# Fitting a minibinder to a STAS domain protein

How can a small protein cover an exposed tryptophan while accommodating the acidic, basic and amide side chains around it? Burying nonpolar surface is favorable, but polar groups that lose their water need new partners. This is the problem posed by a largely helical site on a STAS domain-containing protein from Nocardiopsaceae.

Target sequence: MKQPTQIVAKVDYIGRGAVVTVPQSIEPWHTRCLREQLLWLLNERIEHLVIDFTPTLSCSSEMREVLERVHTRTQARGIGLSLVLSAESPAAKALEQTGLPRLLRTYADRAEAEGRLQESAAPPESAGSAVPTPRGGGPVARAS

Starting binder, 80 residues: SRFVDRYVDLIISSIRQGSQAIFFYLSKAWGFSPDTIRESIERLEEELRTSRFSDEERRNVRNAINNLRDLRAEKLAAQQ

A model of the two together, with the target as the first chain:
Amino acid sequence: MKQPTQIVAKVDYIGRGAVVTVPQSIEPWHTRCLREQLLWLLNERIEHLVIDFTPTLSCSSEMREVLERVHTRTQARGIGLSLVLSAESPAAKALEQTGLPRLLRTYADRAEAEGRLQESAAPPESAGSAVPTPRGGGPVARAS
Amino acid sequence: SRFVDRYVDLIISSIRQGSQAIFFYLSKAWGFSPDTIRESIERLEEELRTSRFSDEERRNVRNAINNLRDLRAEKLAAQQ
Repeated sequence: MKQPTQIVAKVDYIGRGAVVTVPQSIEPWHTRCLREQLLWLLNERIEHLVIDFTPTLSCSSEMREVLERVHTRTQARGIGLSLVLSAESPAAKALEQTGLPRLLRTYADRAEAEGRLQESAAPPESAGSAVPTPRGGGPVARAS
Repeated sequence: SRFVDRYVDLIISSIRQGSQAIFFYLSKAWGFSPDTIRESIERLEEELRTSRFSDEERRNVRNAINNLRDLRAEKLAAQQ
């Protein structure tokens, strides 16, 4: 079995979310590995997942099934799911037929998605005095 | 089983090395029977009890177990 030069997508943690950058070319076996990585991330303490297709030139047919499964899991766990898709990209054309871009918050620009994650990390001013104790626990390996 | 023992060894080895190959090995379980997945989970749980792991490694073994549990649940639901 051919071992890829990049088995995993790049993950950046921003605020209480994670941004996963889908690589330029996705073969079917890459897609299966990506599925496991995405499901793995949903077992972590994140509140939002952004899947960024900005660099992606092609997607296998399996990507639709992966996104549907991830979407179902995010719904079950109360995790937000958003996409970064340029309207002109080949990935947008491939995914449009799935209906998922219409169901999900979709950003044309990664910077917009990142800005939104930074905003959601800030505690609401009106709730500051009633906020429960800070989350316990030591540092988590969130940086790549 | 001998197959499960080797599969679990590959998972544990990947976790100890910090290797991205963990996702490749997890993806292989989509071809396993629910019983093989169950046995794999049980062996990983035994490893958590009997072997030494760092805090990060322990989290990663638990996360692998969670991926496998979710997969087994999906396979069992599909048989209904």

All structures and binding outcomes here are computer predictions, and none is measured. Each design modifies the current lead, initially the starting binder. Substitutions are always in the binder, whose helices 2 and 4 face the target.

## Design 1

Problem: Binder F23 packs against target V8, E36, Q37 and W40, while N67 hydrogen-bonds to target E36 and N43 and touches W40. Categorise F to Y at position 23 with N to Y at position 67: is the pair predicted to enhance, reduce or preserve affinity?

Solution: Predicted affinity is greatly reduced, and no reliable binding pose emerges. The added hydroxyl or the bulk at position 67 may fit poorly, but their effects cannot be separated.

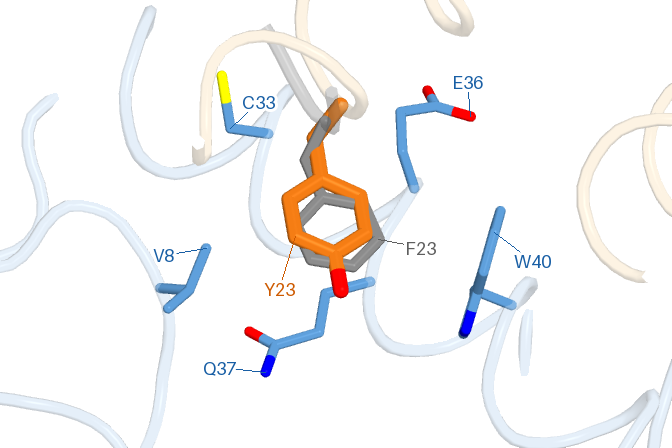
F to Y at position 23 near target V8, E36, Q37 and W40, with the old side chain gray, the new one orange and target residues blue. Throughout, dashed lines are the polar contacts of just the one model drawn; the discussion ignores those that don't recur across predictions.

## Design 2

Problem: Binder I22 rests on target W40, which A64 only grazes. With I to L at position 22 and A to Q at position 64, how does predicted affinity compare with the current lead's?

Solution: It falls far short, and the model cannot place the binder confidently. A different branching pattern or a longer polar side chain could disturb the fit around the tryptophan.

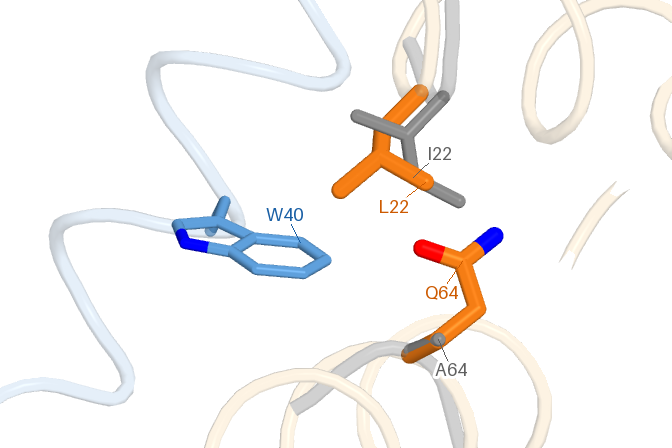
I to L at position 22 and A to Q at position 64 near target W40, overlaid on the earlier pose.

## Design 3

Problem: Binder I22 contacts target W40, and D70 forms salt bridges with target R73 and R77. Is I to L at position 22 with D to R at position 70 expected to benefit binding?

Solution: No, it is predicted to be highly detrimental, leaving no dependable pose. Arginine facing two arginines plausibly causes repulsion, although the leucine may contribute.

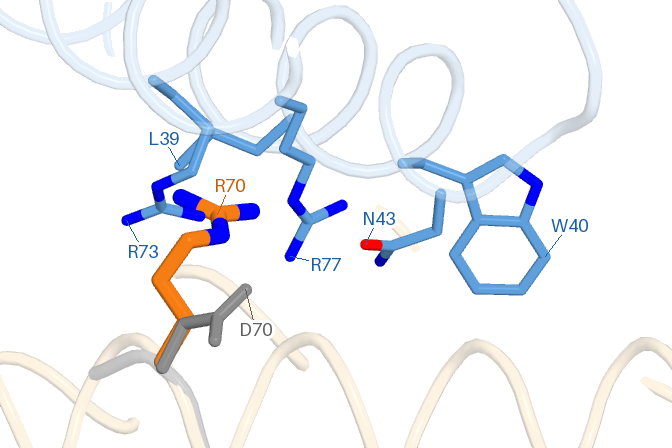
D to R at position 70 near target N43, R73 and R77, overlaid on the earlier pose.

## Design 4

Problem: Binder F23 lies against target V8, E36, Q37 and W40, and A64 skims W40. Classify the predicted effect of F to M at position 23 with A to V at position 64.

Solution: The pair strongly reduces predicted affinity. M23 misses target V8, and V64 packs on W40. The binder shifts, losing I22's contact with W40 and the bonds from N63 and N67 to the target backbone. The valine may gain its contact at its neighbors' expense.

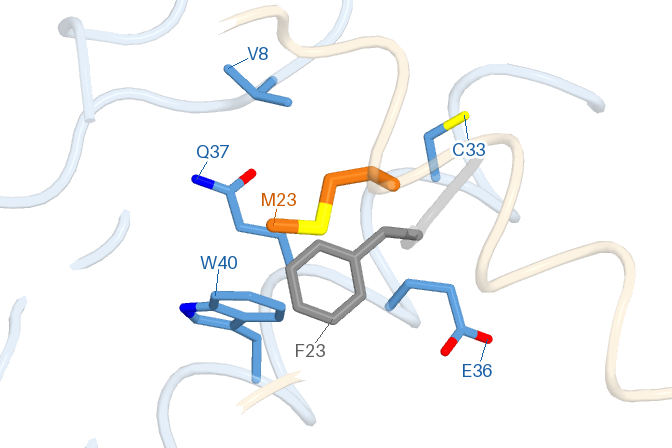
F to M at position 23 among target V8, E36, Q37 and W40.

## Design 5

Problem: Binder N67 hydrogen-bonds to target E36 and N43, and E74 pairs with target R69 and R73. How does N to D at position 67 with E to D at position 74 compare with the current lead?

Solution: Predicted binding is much weaker, with no credible pose. Aspartate at 67 probably repels target E36 and lacks a side-chain hydrogen-bond donor, while the shorter acid at 74 may not reach the arginines.

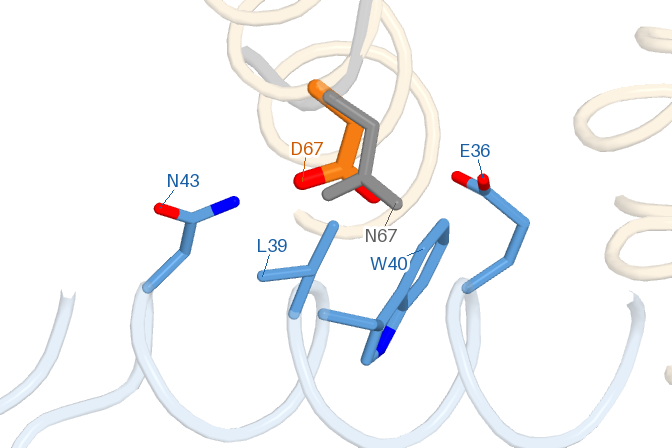
N to D at position 67 near target E36, W40 and N43, overlaid on the earlier pose.

## Design 6

Problem: Binder S27 touches target R32, while W30 packs against target R35, E36 and R69 and hydrogen-bonds to E36. Does S to N at position 27 with W to F at position 30 help predicted binding?

Solution: No, it does great harm, and the predicted placement becomes uncertain. Phenylalanine lacks the indole NH that can donate to E36, a possible cause alongside the larger residue at 27.

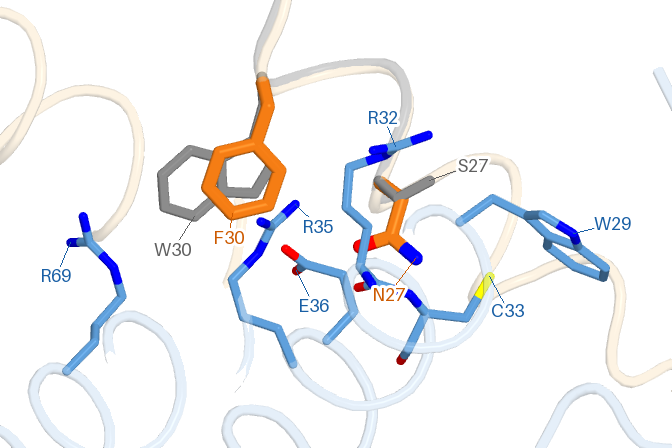
W to F at position 30 and S to N at position 27 near target R32, R35, E36 and R69, overlaid on the earlier pose.

## Design 7

Problem: Binder Q20 packs on target V8, and K28 has no lasting target contact. Categorise Q to P at position 20 with K to Q at position 28 by its predicted effect on affinity.

Solution: It is predicted to enhance affinity and becomes the current lead. P20 keeps the V8 contact, Q28 stays clear of the target, and a shift breaks N63's bond to the backbone of target W40. Proline may steady the start of helix 2, but the contacts do not explain the gain.

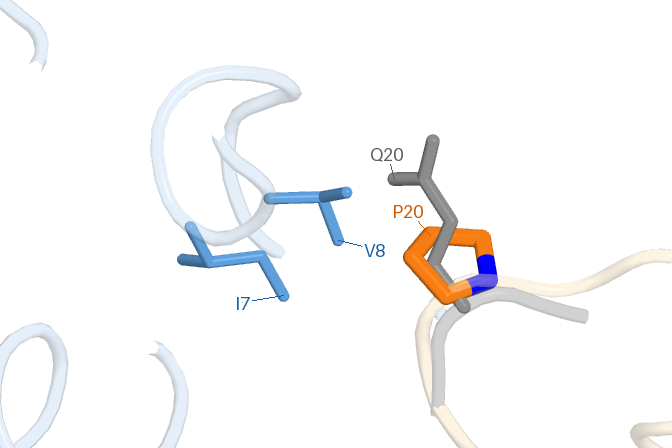
Q to P at position 20 beside target I7 and V8.

## Design 8

Problem: Binder I12, in helix 1, makes no consistent target contact, while N63 now touches target W40 and hydrogen-bonds to E44. How does I to V at position 12 with N to I at position 63 compare with the current lead?

Solution: It outperforms the lead in predicted affinity and replaces it. V12 stays off the interface, and I63 packs on target W40 and N43. The binder shifts, losing N67's bonds to target E36 and N66's packing on N43. A compact nonpolar neighbor for the tryptophan may outweigh these losses, though V12 could also matter.

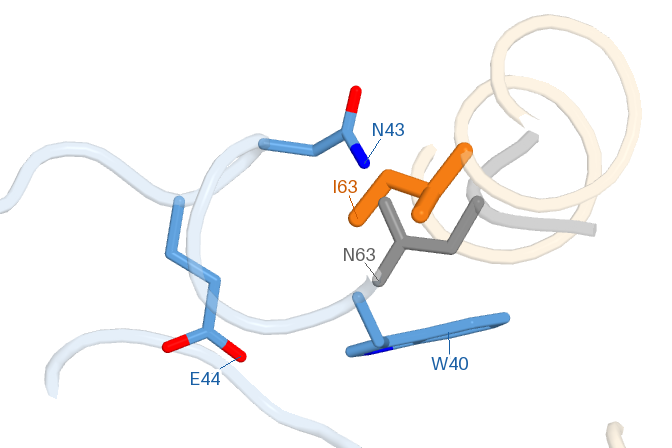
N to I at position 63 beside target W40, N43 and E44.

## Design 9

Problem: Binder S27 contacts target R32, and N66 hydrogen-bonds to target N43. Can S to N at position 27 with N to D at position 66 be regarded as beneficial?

Solution: No, predicted binding suffers severely. The binder adopts a different pose, in which N27 only brushes target E36 and D66 has no stable partner. Both designs containing N27 fare badly, suggesting limited room there, though neither isolates it.

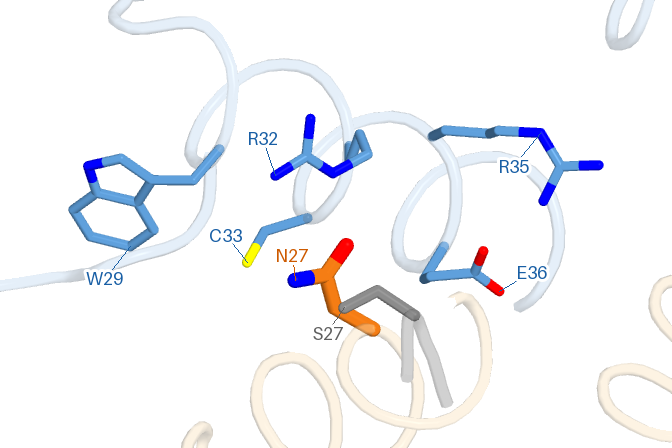
S to N at position 27 near target R32, C33 and E36.

## Design 10

Problem: Binder F23 now sits among target V8, C33, E36, Q37, W40 and V140, and I63 packs on W40 and N43. Classify the predicted effect of F to Y at position 23 with I to F at position 63.

Solution: Predicted affinity drops sharply, and no convincing pose is found. Tyrosine again accompanies a large loss, perhaps because its hydroxyl is hard to bury here. The ring at 63 may also be too bulky.

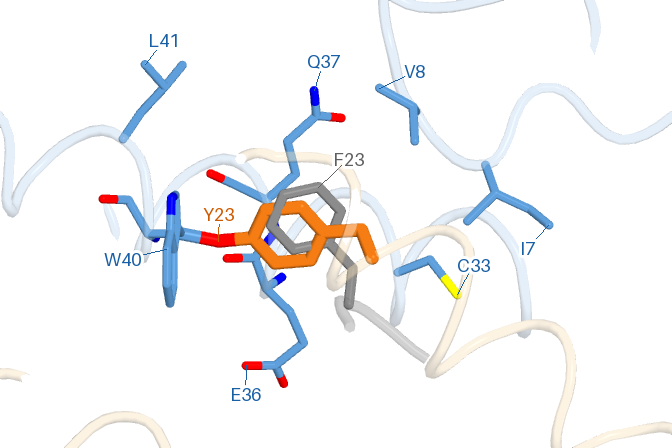
F to Y at position 23 among target V8, C33, E36, Q37 and W40.

## Design 11

Problem: Binder R59 has no persistent target contact, and A64 just reaches target W40. How does R to K at position 59 with A to I at position 64 compare with the current lead?

Solution: It trails far behind in predicted affinity. K59 finds no partner, and I64 packs on W40 while I22 loses its contact there. Valine at 64 accompanies the same exchange in design 4, suggesting crowding around the tryptophan.

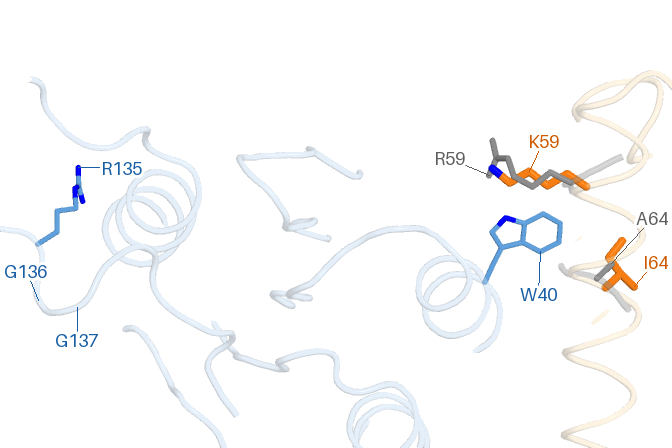
R to K at position 59 and A to I at position 64 near target W40 and R135 to G137.

## Design 12

Problem: Binder G18, in a loop, grazes target P139, and D70 pairs with target R73 and R77. Does G to Q at position 18 with D to M at position 70 benefit predicted binding?

Solution: No, it is very detrimental. In the shifted model, Q18 packs on target W29, M70 brushes Q6, and P20 leaves V8. Losing the salt bridges or the loop's flexibility could displace the binder.

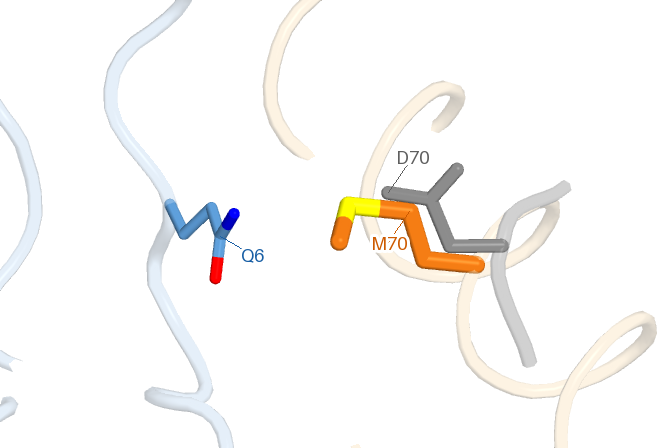
D to M at position 70 near target Q6, with the old binder overlaid on the new pose.

## Design 13

Problem: Binder G18 lightly touches target P139, while E56 packs on target G137 and hydrogen-bonds to its backbone. Categorise the predicted effect of G to A at position 18 with E to I at position 56.

Solution: It strongly reduces predicted affinity. A18 skims target P4, and I56 has no regular contact. As the binder moves, W30 leaves target R69, and D70 loses its packing on R73 and its bridge to R77. The loop may need glycine's backbone freedom, or the bond from E56 may help position the binder.

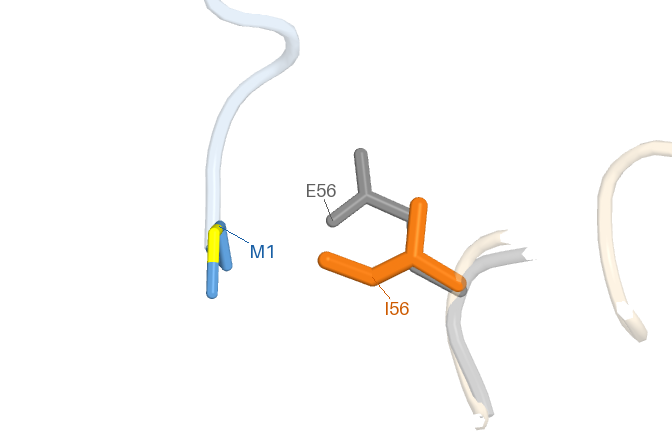
E to I at position 56 with target M1, the old binder overlaid on the new pose.

## Design 14

Problem: Binder I63 lies on target W40 and N43, and D70 bridges to target R73 and R77. How does I to L at position 63 with D to E at position 70 compare with the current lead?

Solution: Predicted affinity is far lower. Yet L63 adds target E44 to its contacts, and E70 keeps both salt bridges and bonds to N43. In the shifted pose, binder R59 pairs with E44 and N67 bonds to E36 again. These contacts do not account for the loss, and more of them need not mean a better fit.

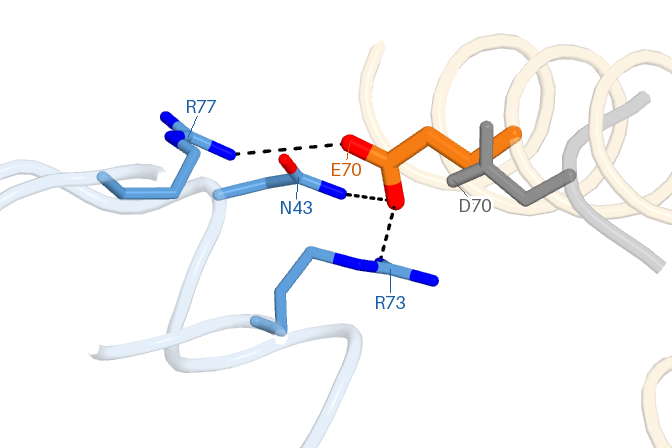
D to E at position 70 beside target N43, R73 and R77.

## Design 15

Problem: Binder I63 covers parts of target W40 and N43, and D70 offsets the charges of R73 and R77. Is I to K at position 63 with D to M at position 70 expected to be beneficial?

Solution: No, predicted binding is weaker. K63 retains the packing and pairs with target E44, and a shift restores N67's bonds to E36. M70 touches R73 but cannot form salt bridges, a loss that the new ion pair may not repay.

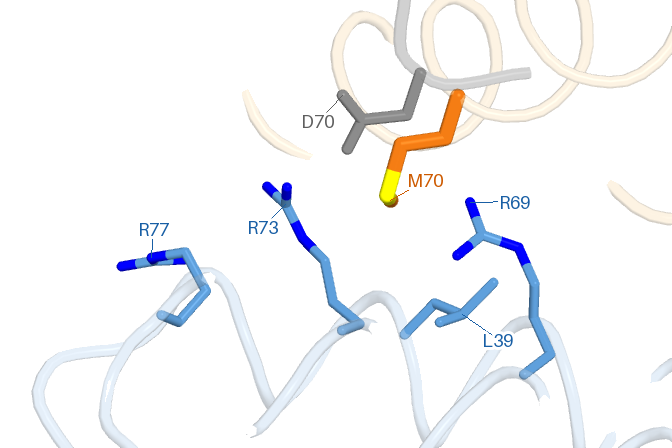
D to M at position 70 near target R69, R73 and R77.

## Design 16

Problem: Binder R59 lacks a steady partner, and N67 hydrogen-bonds to target N43. Classify the predicted effect of R to L at position 59 with N to H at position 67.

Solution: The pair enhances predicted affinity and becomes the current lead. H67 bonds to target E36 and packs on E36 and L39, while L59 only grazes R135. Binder S27 moves from target R32 to E36, and D70 bonds to N43 as I63 leaves it. Histidine plausibly suits this spot by offering a donor on a ring smaller than tyrosine's, without aspartate's negative charge. L59 may share the credit.

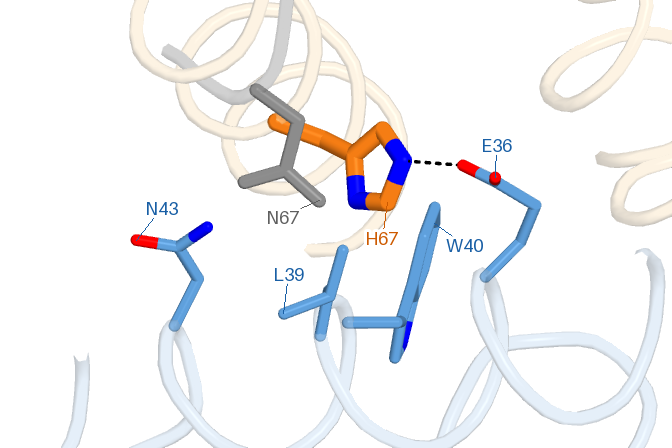
N to H at position 67 among target E36, L39, W40 and N43.

## Design 17

Problem: Binder L26 packs on target E36 and W40, and A64 now rests on W40 too. How does L to S at position 26 with A to M at position 64 compare with the current lead?

Solution: It falls far short in predicted affinity, with no trustworthy pose. Serine probably removes nonpolar cover from the tryptophan, while methionine may crowd it.

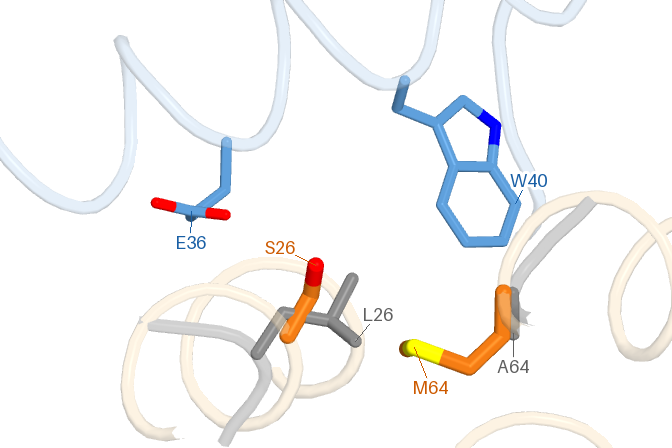
L to S at position 26 and A to M at position 64 near target E36 and W40, overlaid on the earlier pose.

## Design 18

Problem: Binder P20 nestles against target I7, V8 and V140, and I63 contacts W40. Can P to F at position 20 with I to R at position 63 be regarded as beneficial?

Solution: No, predicted binding is far poorer. The binder shifts and F20 merely brushes target P4 and I7, although R63 packs on W40 and pairs with E44. Phenylalanine may be too large for proline's niche, and, as with lysine, a bridge to E44 does not rescue the design.

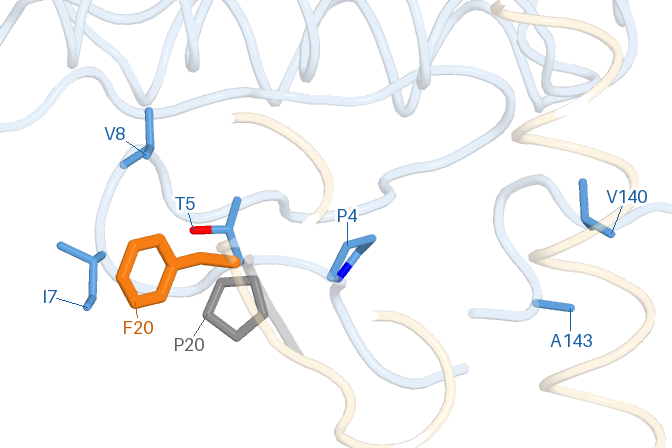
P to F at position 20 near target P4, I7, V8 and V140.

## Design 19

Problem: Binder V12 has no stable target contact, and F24 just touches target C33. Categorise the predicted effect of V to I at position 12 with F to L at position 24.

Solution: Predicted affinity is greatly reduced. I12 stays off the interface and L24 packs on C33, but a shift separates binder F23 from target C33, S27 from E36, and D70 from N43. Either substitution might alter how the binder's helices sit.

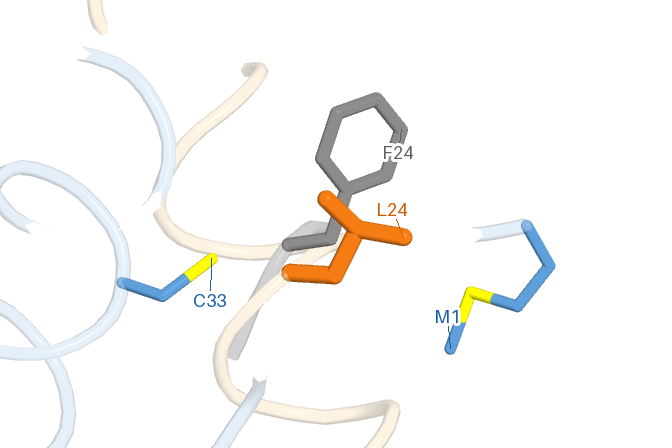
F to L at position 24 near target M1 and C33.

## What this target wants

Design 16 is the best overall, with a confidently modelled interface and much stronger predicted binding than the start. It carries V12, P20, Q28, L59, I63 and H67.

Final binder: SRFVDRYVDLIVSSIRQGSPAIFFYLSQAWGFSPDTIRESIERLEEELRTSRFSDEERLNVRIAINHLRDLRAEKLAAQQ

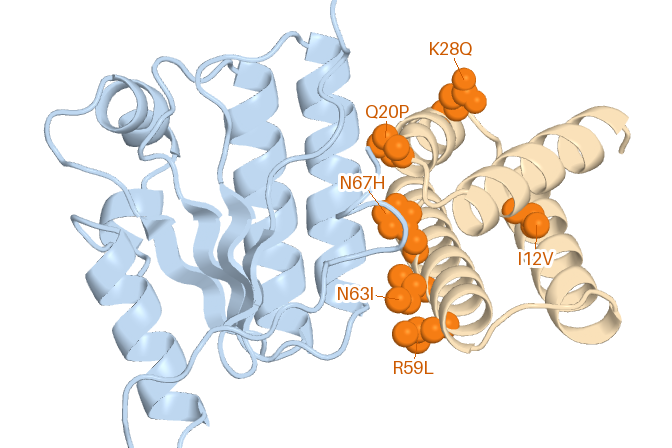
The final complex, with the target pale blue, the binder pale orange and side chains that differ from the start as orange spheres.

Because substitutions come in pairs, individual preferences are inferences. The predictions favor close, mostly nonpolar packing around target W40, supplied by binder I22, F23, L26, N60, I63 and a small A64. Compact P20 suits the patch formed by target I7, V8 and V140.

Around that core, they favor hydrogen-bond donors with rings, binder W30 and H67, facing target E36, with a small S27 nearby. Acidic D70 meets target R73 and R77, and E74 meets R69 and R73.

The predictions argue against enlarging positions 18, 27 or 64, replacing F23 with tyrosine or methionine, placing an acid at 67, or removing the negative charge at 70. Even conservative substitutions can accompany large predicted losses, so a new contact is worth having only if the surrounding fit survives.